The target is a protein-tyrosine-phosphatase from Bacillota: MIIDFKAHVMPGMDKTCKNRIDTIRRLMAAKDAGVDLIVAAPVYDPDECSVEEFLDRRRQSEDILGSLMNDELPEVMTAAMIKFSPKLLTTDGLDKLCFGDRCFILNMRDTTWDDTTEAVLRRLTGRLCLNVILADASEDVLKNSDKLQQLGVHVMLDLEEIHHKKQIRAYLPLIGSGLICAIGSDWGSEAPYRFLRKTKRRMDEAFDTVMAASAHLLGR

The starting binder is an 86-residue minibinder: MSEEELEKEVKKRIKLYKKQVETLKQSRKKEGEKFSEEDEEQAKDLKRFIGEQFEERAREGGGDPEEYLQMYDEAADEILEKVASQ

Co-folded model of the target and the binder:
């Protein structure tokens, strides 16, 4: 089972997927590439709106998405990707953004590892009991793997970023330990799966290990 | 890819296009909306996308898709015209 753990396929939820045809095109590309399951993860930004406002928008989009589904498309699971913000320390309703086995995707783009980051992670994993999965984590964040494991935090790799990395062997211990548990497609690509076959070949057994971990997190 | 395999693949792509365009129209109908000129333009983009996927698959298999692309384009145009006129 090949799982895209982070995709922008919900119509009208972001600039990369504006309408029904963008959704259909992206889902067809995934099916053609051999993707079986898509985690649809539109961005929630705590600095822009409440969780309830986001969920209302996502419900409307989810209704449209449901009307587009057919047997020529991969399975879709509705989720969210939460943009890191210090506001996550006090935002209500974050548990409503989880999916699968309490999975919560936290986008770490342009985020440094500091006391605020750590406090957010402790709230998400401890008080909210979420399975936190970091997207767009820097290599410096990955160097803190012992701390991430102590917190019970996992990491997702970006498919296009893996392709551009020459030193894929550095990921193997992190995959083996279970820290790296997912692979997601690139948000802005016109051809998000263009590197999937090559990356699967380069990772060999490690690719299957990651897919098995992802499937377990989704109850599959 | 043999001529037989190319013919089978292009027929599959035509059926795929028909299914997605009909799904798009049904999705609009469910929301109380009609199939607009903008939807027609987007369906033409989908036609191009599926045609490109067919071409790529045929060439990877060592086939020459050119005459089947014409067959696909003509069938896709007929499908869209019917769906848009309903």
């Amino acid at each position: 089972m090949i799982i895209d753990f982070k995709a922008h396929v919900m119509p009208g939820m972001d600039k990369t997927c504006k309408n029904r045809i963008d959704t259909i095109r992206r889902l067809m590309a995934a099916k053609d590439a051999g993707v079986d399951l898509i985690v649809a993860a539109p961005v929630y930004d705590p600095d822009e709106c409440s969780v309830e406002e986001f969920l209302d928008r996502r419900r409307q989009s989810e209704d449209i998405l449901g009307s587009l589904m057919n047997d020529e498309l991969p399975e879709v699971m509705t989720a969210a990707m939460i943009k890191f913000s210090p506001k996550l320390l006090t935002t209500d309703g974050l548990d409503k953004l989880c999916f699968g086995d309490r999975c919560f995707i936290l986008n770490m783009r342009d985020t440094t590892w500091d006391d605020t980051t750590e406090a957010v992670l402790r709230r998400l994993t401890g008080r909210l009991c979420l399975n936190v999965i970091l997207a767009d984590a820097s290599e410096d964040v990955l160097k803190n793997s012992d701390k991430l494991q102590q917190l019970g935090v996992h990491v997702m790799l970006d498919l296009e970023e893996i392709h551009h990395k020459k030193q894929i062997r550095a990921y193997l211990p992190l995959i083996g330990s279970g820290l790296i548990c997912a692979i997601g497609s690139d948000w802005g690509s016109e051809a998000p799966y263009r590197f999937l076959r090559k990356t699967k070949r380069r990772m060999d057994e490690a690719f299957d290990t990651v897919m098995a971990a992802s499937a377990h997190l989704l109850g599959r | 890819m043999s001529e037989e395999e190319l013919e089978k693949e292009v027929k599959k792509r035509i059926k795929l296009y028909k299914k997605q365009v009909e799904t798009l129209k049904q999705s609009r109908k469910k929301e109380g909306e009609k199939f607009s000129e903008e939807d027609e333009e987007q369906a033409k983009d989908l036609k191009r996308f599926i045609g490109e996927q067919f071409e790529e698959r045929a060439r990877e298999g060592g086939g020459d898709p050119e005459e089947y692309l014409q067959m696909y384009d003509e069938a896709a145009d007929e499908i869209l015209e019917k769906v848009a006129s309903q």

The site is mostly helical. It offers hydrophobic side chains, including the target's Ile21, Ile24, Met28 and Leu68, alongside its charged Arg20, Arg25 and Asp32 and a loop carrying Asn70, Asp71 and Glu72. The binder lays its first two helices against this surface. Every structure and binding outcome here is computed, not measured. Each design changes the incumbent, the best binder so far, and is compared with it.

Q: What's the predicted binding outcome of L16S?

A: An improvement. On the binder's first helix, Leu16 rests against the target's Met28 and Glu72, whereas serine only grazes them. A small polar group may suit the acidic neighbour better, though the contacts alone don't explain the gain. This design becomes the incumbent.

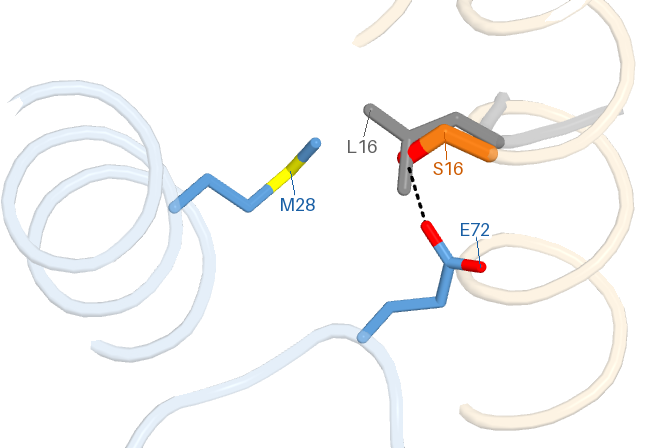
L16S beside the target's Met28 and Glu72, with the old side chain gray, the new one orange and target residues blue. Only one of the repeated predictions is pictured each time, with dashes for its possible hydrogen bonds; some don't hold up in repeat predictions, and the text doesn't count them.

Q: Is the target predicted to be bound less tightly after F49V and Q53F?

A: Yes, far less tightly. On the binder's second helix, Phe49 lies against the target's Arg25 and Ala29, while Gln53 skims its Met28, Ala29 and Asp32. The new design has no reliable pose. Shrinking the aromatic side chain or placing a hydrophobic ring near an acid could be responsible. Neither change is kept.

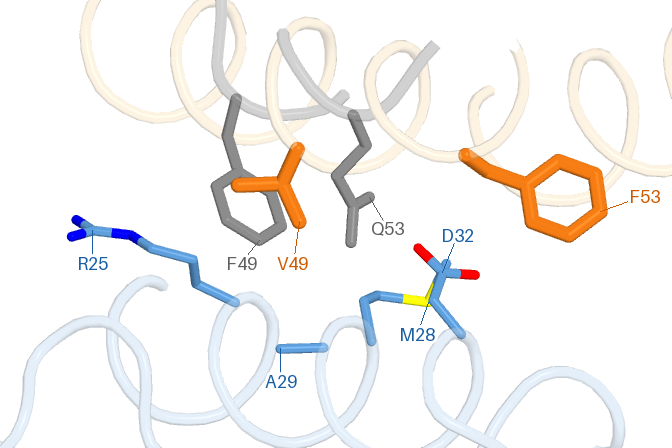
F49V and Q53F with the target's Arg25, Met28, Ala29 and Asp32.

Q: Rate D64N for predicted binding: helps, hurts, or neutral?

A: Neutral. Binder position 64 sits in a loop and makes no lasting contact as aspartate or asparagine, which probably explains why its charge matters little. The incumbent stays.

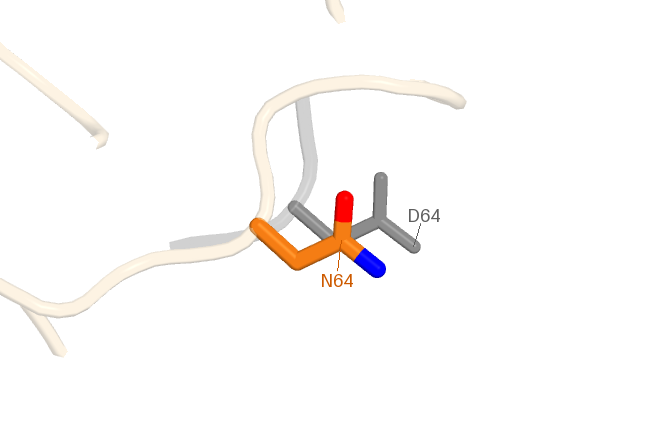
D64N, with no target residue near enough to draw.

Q: Do K15R and F49W give a predicted gain in affinity?

A: Yes, modelled affinity improves. The binder's Trp49 keeps phenylalanine's contacts with the target's Arg25 and Ala29 and also reaches Met28. Binder position 15, on the first helix, has no stable contact either way, and the binder's Arg57 loses its salt bridge to the target's Asp32. The broader ring is a plausible cause, but is not tested alone. Both changes carry forward.

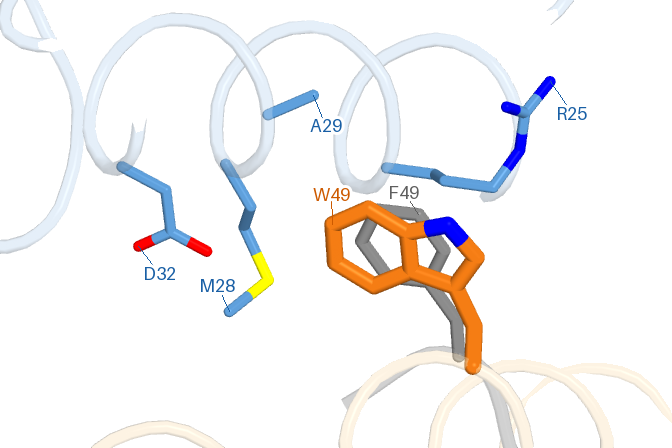
F49W with the target's Arg25, Met28, Ala29 and Asp32.

Q: What's the computed binding outcome of S27N with Q42A?

A: A large reduction. On the binder's first helix, Ser27 hydrogen-bonds to the target's Arg20 and Ser67; asparagine keeps only the Ser67 bond. On its second helix, Ala42 still touches the target's Ile21, as glutamine does. The binder's Leu24 and Arg28 also leave the target's Arg20, which may outweigh a new salt bridge from the binder's Lys12 to the target's Asp32. The incumbent stands.

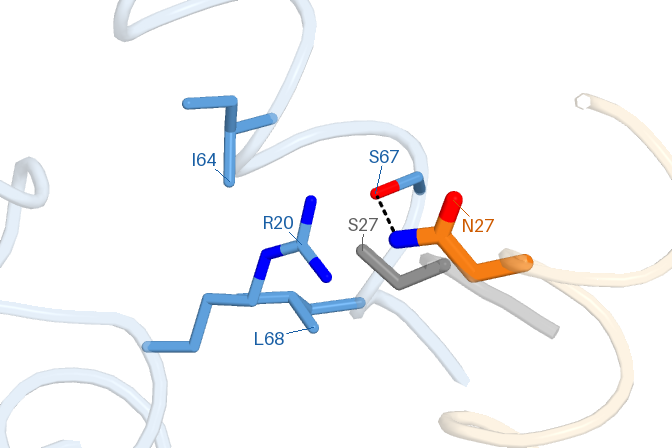
S27N with the target's Arg20, Ile64, Ser67 and Leu68.

Q: Is the target expected to be bound less tightly after R13E and K19Y?

A: Yes, much less tightly. Two first-helix salt bridges disappear: the binder's Arg13 to the target's Asp32, and the binder's Lys19 to the target's Asp71. Glutamate finds no steady partner, while tyrosine meets the target's Met28 and hydrogen-bonds to its Asn70. These acidic borders seem to prefer positive partners, though the two effects cannot be separated. Both changes are dropped.

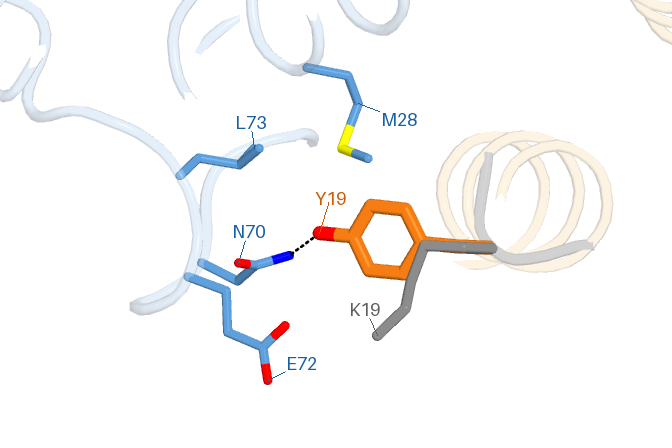
K19Y with the target's Met28, Asn70, Glu72 and Leu73, the old binder superimposed on the new pose.

Q: Rate R28Q with I50L: is it predicted to help, hurt, or be neutral?

A: It hurts, badly. The binder's Arg28, on the first helix, lies against the target's Arg20 despite their like charges; glutamine hardly reaches it. On the second helix, the binder's Leu50 touches the target's Met28 as isoleucine does. The binder's Asp39 gains a salt bridge to the target's Arg20, but its Ser27 loses the bond to the target's Ser67. Arginine's packing may be worth its repulsion. The incumbent remains.

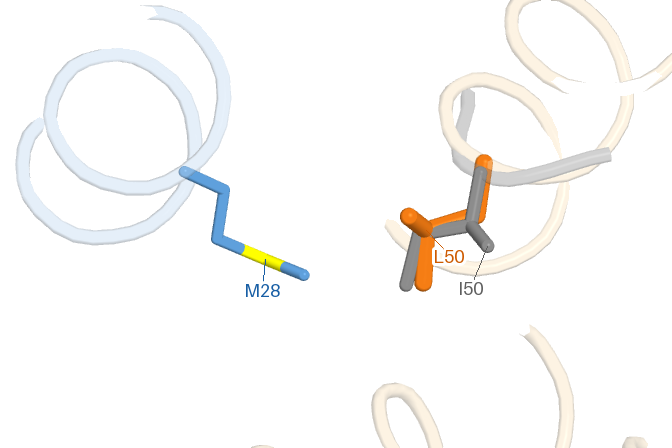
I50L beside the target's Met28.

Q: Are T23L and W49E a gain-of-affinity pair in the models?

A: No, predicted affinity falls sharply. The binder's Thr23, on the first helix, touches the target's Leu68 and hydrogen-bonds to its Asn70. Leucine cannot make that bond and meets the target's Ile24, Met28 and Leu73 instead. The binder's Glu49 trades tryptophan's broad packing for a salt bridge to the target's Arg25. The pose shifts, breaking the binder's Arg13 bridge to the target's Asp32 and a hydrogen bond from the binder's Ser16 to the target's Glu72. The new contacts apparently cannot compensate, and neither change is kept.

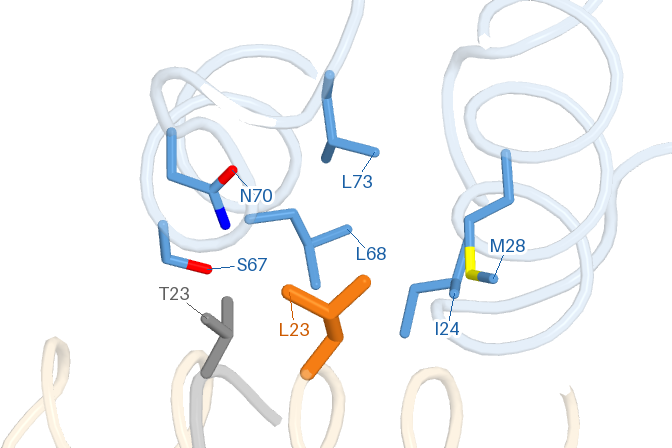
T23L with the target's Ile24, Met28, Ser67, Leu68, Asn70 and Leu73.

Q: What's the predicted binding outcome of L24N and W49Y?

A: A steep reduction. The binder's Leu24, on the first helix, rests on the target's Arg20, which asparagine only brushes. The binder's Tyr49 retains the target's Arg25 and Ala29 but misses Met28. Both changes thin the packing, so either could contribute. The incumbent holds.

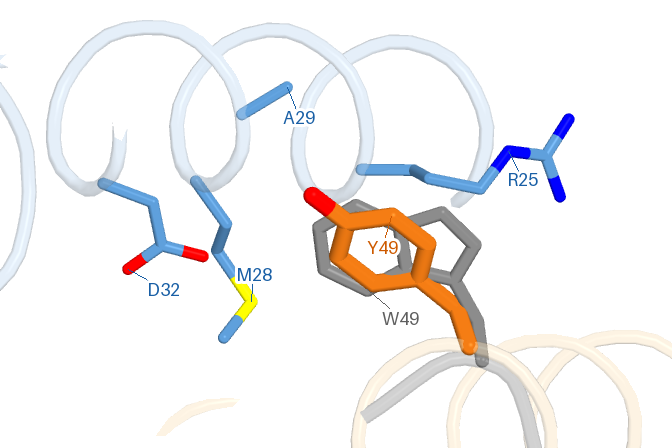
W49Y with the target's Arg25, Met28, Ala29 and Asp32.

Q: Is the target modelled as less tightly bound after L24D?

A: Yes, far less tightly. Aspartate might seem a natural partner for the target's Arg20, but it makes no stable contact. The pose moves, and the binder's Thr23 loses its bond to the target's Asn70. This lone change suggests that binder position 24 needs nonpolar bulk against the arginine's side chain, consistent with the asparagine design. Leucine stays.

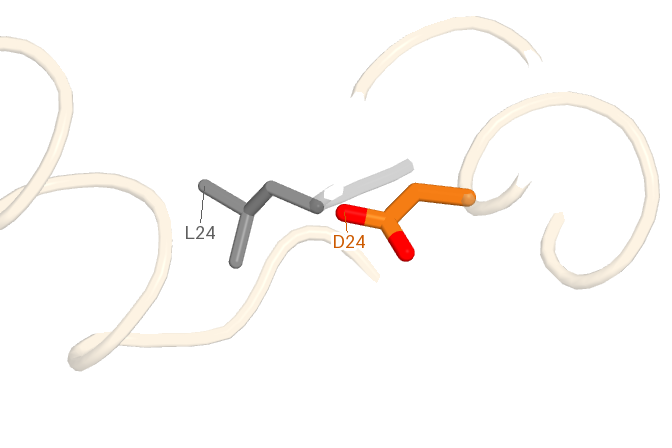
L24D with the old binder superimposed on the new pose and no target residue near enough to draw.

Q: Rate T23I with L46I for expected binding: helps, hurts, or neutral?

A: Hurts, severely, and no dependable pose emerges. Isoleucine at binder position 23 lacks the hydroxyl for bonding to the target's Asn70. On the binder's second helix, Leu46 sits against the target's Ile21 and Ile24, where isoleucine's earlier branching may fit poorly. Either could be the cause, and both are discarded.

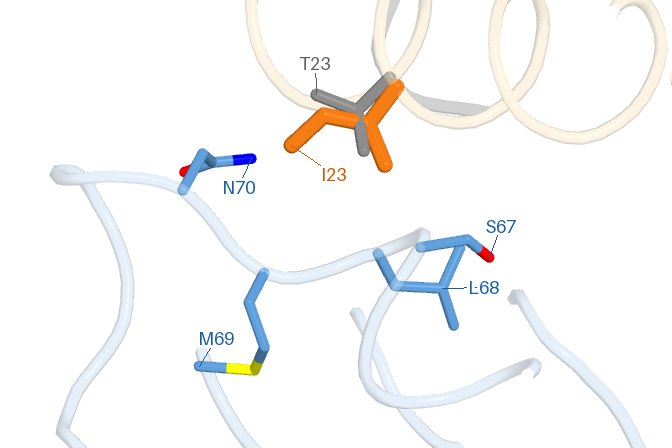
T23I superimposed on the earlier design's pose, with the target's Ser67, Leu68, Met69 and Asn70.

Q: Do S16K and Q20V bring a computed gain in affinity?

A: No, predicted affinity drops greatly. The binder's Lys16 gives up serine's hydrogen bond to the target's Glu72, instead touching its Met28 and forming a salt bridge with its Asp32. One turn along, the binder's Val20 keeps glutamine's contacts with the target's Ile24 and Met28 but loses the bond to Asn70. Those two bonds to the target's loop may be worth more than the new bridge. The incumbent is unchanged.

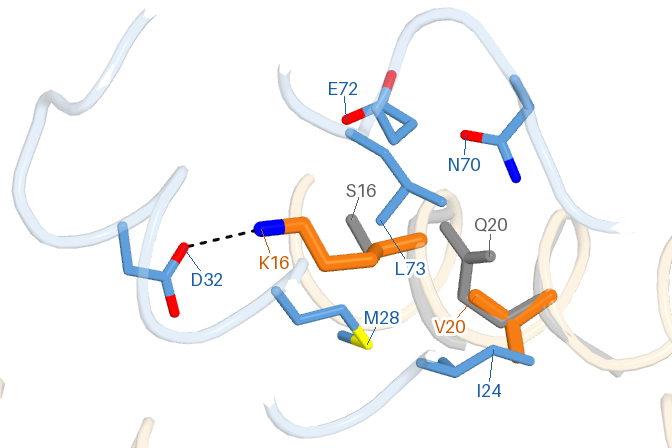
S16K and Q20V with the target's Ile24, Met28, Asp32, Asn70, Glu72 and Leu73.

Q: What's the modelled binding outcome of R13K and L46P?

A: A large reduction, with no trustworthy pose. Lysine retains the charge that the binder's Arg13 offers the target's Asp32, though with less reach. Proline removes the leucine facing the target's Ile21 and Ile24 and tends to disrupt helices. It is the likelier culprit, but is not isolated. Neither change survives.

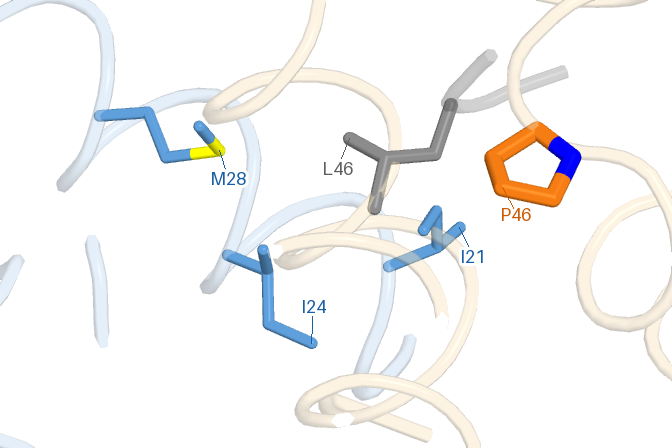
L46P superimposed on the earlier design's pose, with the target's Ile21, Ile24 and Met28.

Q: Is the target predicted to be bound less tightly after R28D and E60D?

A: Yes, less tightly. The binder's Asp28 scarcely meets the target's Arg20, despite the opposite charge. As in the R28Q design, the binder's Asp39 pairs with that arginine while its Ser27 loses the bond to the target's Ser67. On the binder's second helix, shortening Glu60 removes a faint contact with the target's Arg197. Length at binder position 28 may matter more than charge. The incumbent stays.

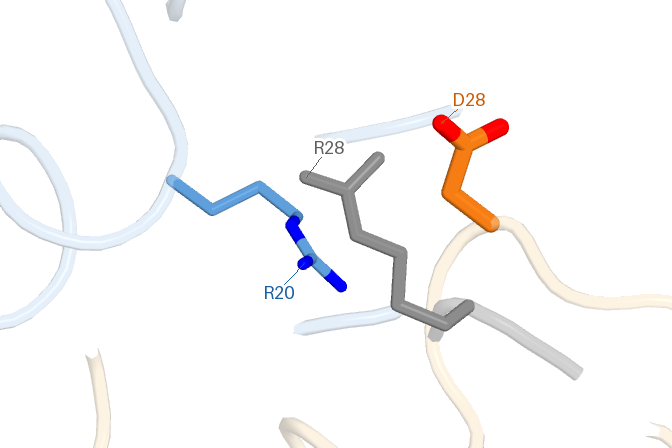
R28D beside the target's Arg20.

Q: Rate Q42N with I50V for predicted binding: helps, hurts, or neutral?

A: Helps. The binder's Asn42 keeps glutamine's contact with the target's Ile21. The binder's Val50 largely withdraws from the target's Met28, while its Leu46 gains contact there. Trimming these side chains may let the second helix settle better, though neither change can be credited alone. Both are kept.

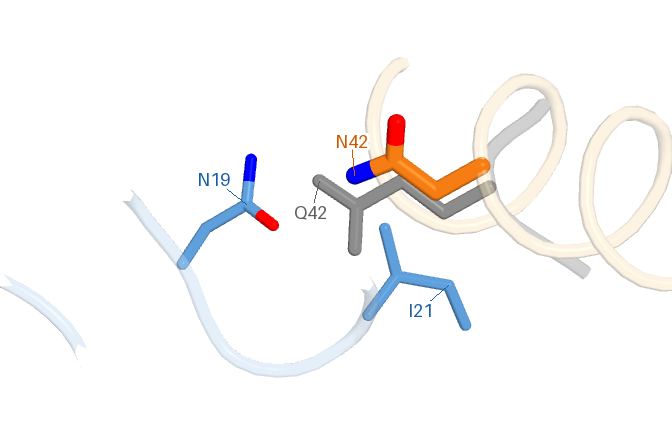
Q42N with the target's Asn19 and Ile21.

That design is the best overall. It carries K15R, L16S, Q42N, F49W and I50V, has a confidently modelled interface, and is predicted to bind far better than the start: MSEEELEKEVKKRIRSYKKQVETLKQSRKKEGEKFSEEDEENAKDLKRWVGEQFEERAREGGGDPEEYLQMYDEAADEILEKVASQ

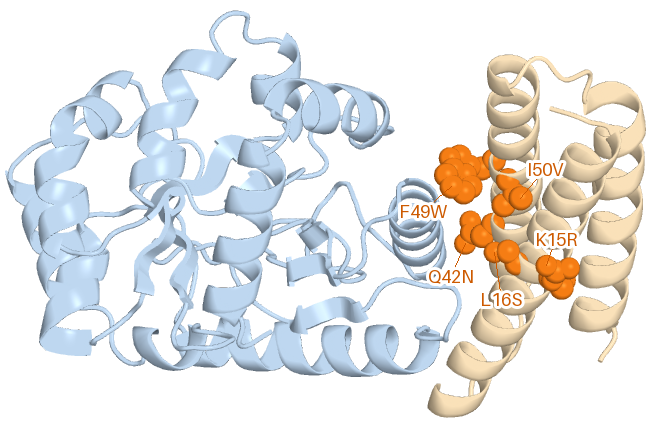
The final complex, with the target pale blue, the binder pale orange and side chains that differ from the start as orange spheres.

What does this target want from a binder? The predictions favor a hydrophobic centre, with the binder's Leu46 and a broad aromatic at 49, best as tryptophan, covering the target's Ile21, Ile24, Arg25, Met28 and Ala29. Modest side chains at binder positions 42 and 50 suit this arrangement. Along the first helix, they favor polar residues: the binder's Ser16 bonding to the target's Glu72, its Gln20 and Thr23 to the target's Asn70, and its Ser27 to the target's Arg20 and Ser67. The binder's Arg13 and Lys19 supply positive charge to the target's Asp32 and Asp71, while its Leu24 and long Arg28 lie against the target's Arg20.

The predictions disfavor swapping those hydrogen-bonding groups for hydrophobic ones, putting proline in the second helix, or giving up packing to place an acid near a target arginine. Most of these preferences are inferred from paired changes; the most direct evidence is for serine over leucine at binder position 16 and leucine over aspartate at 24.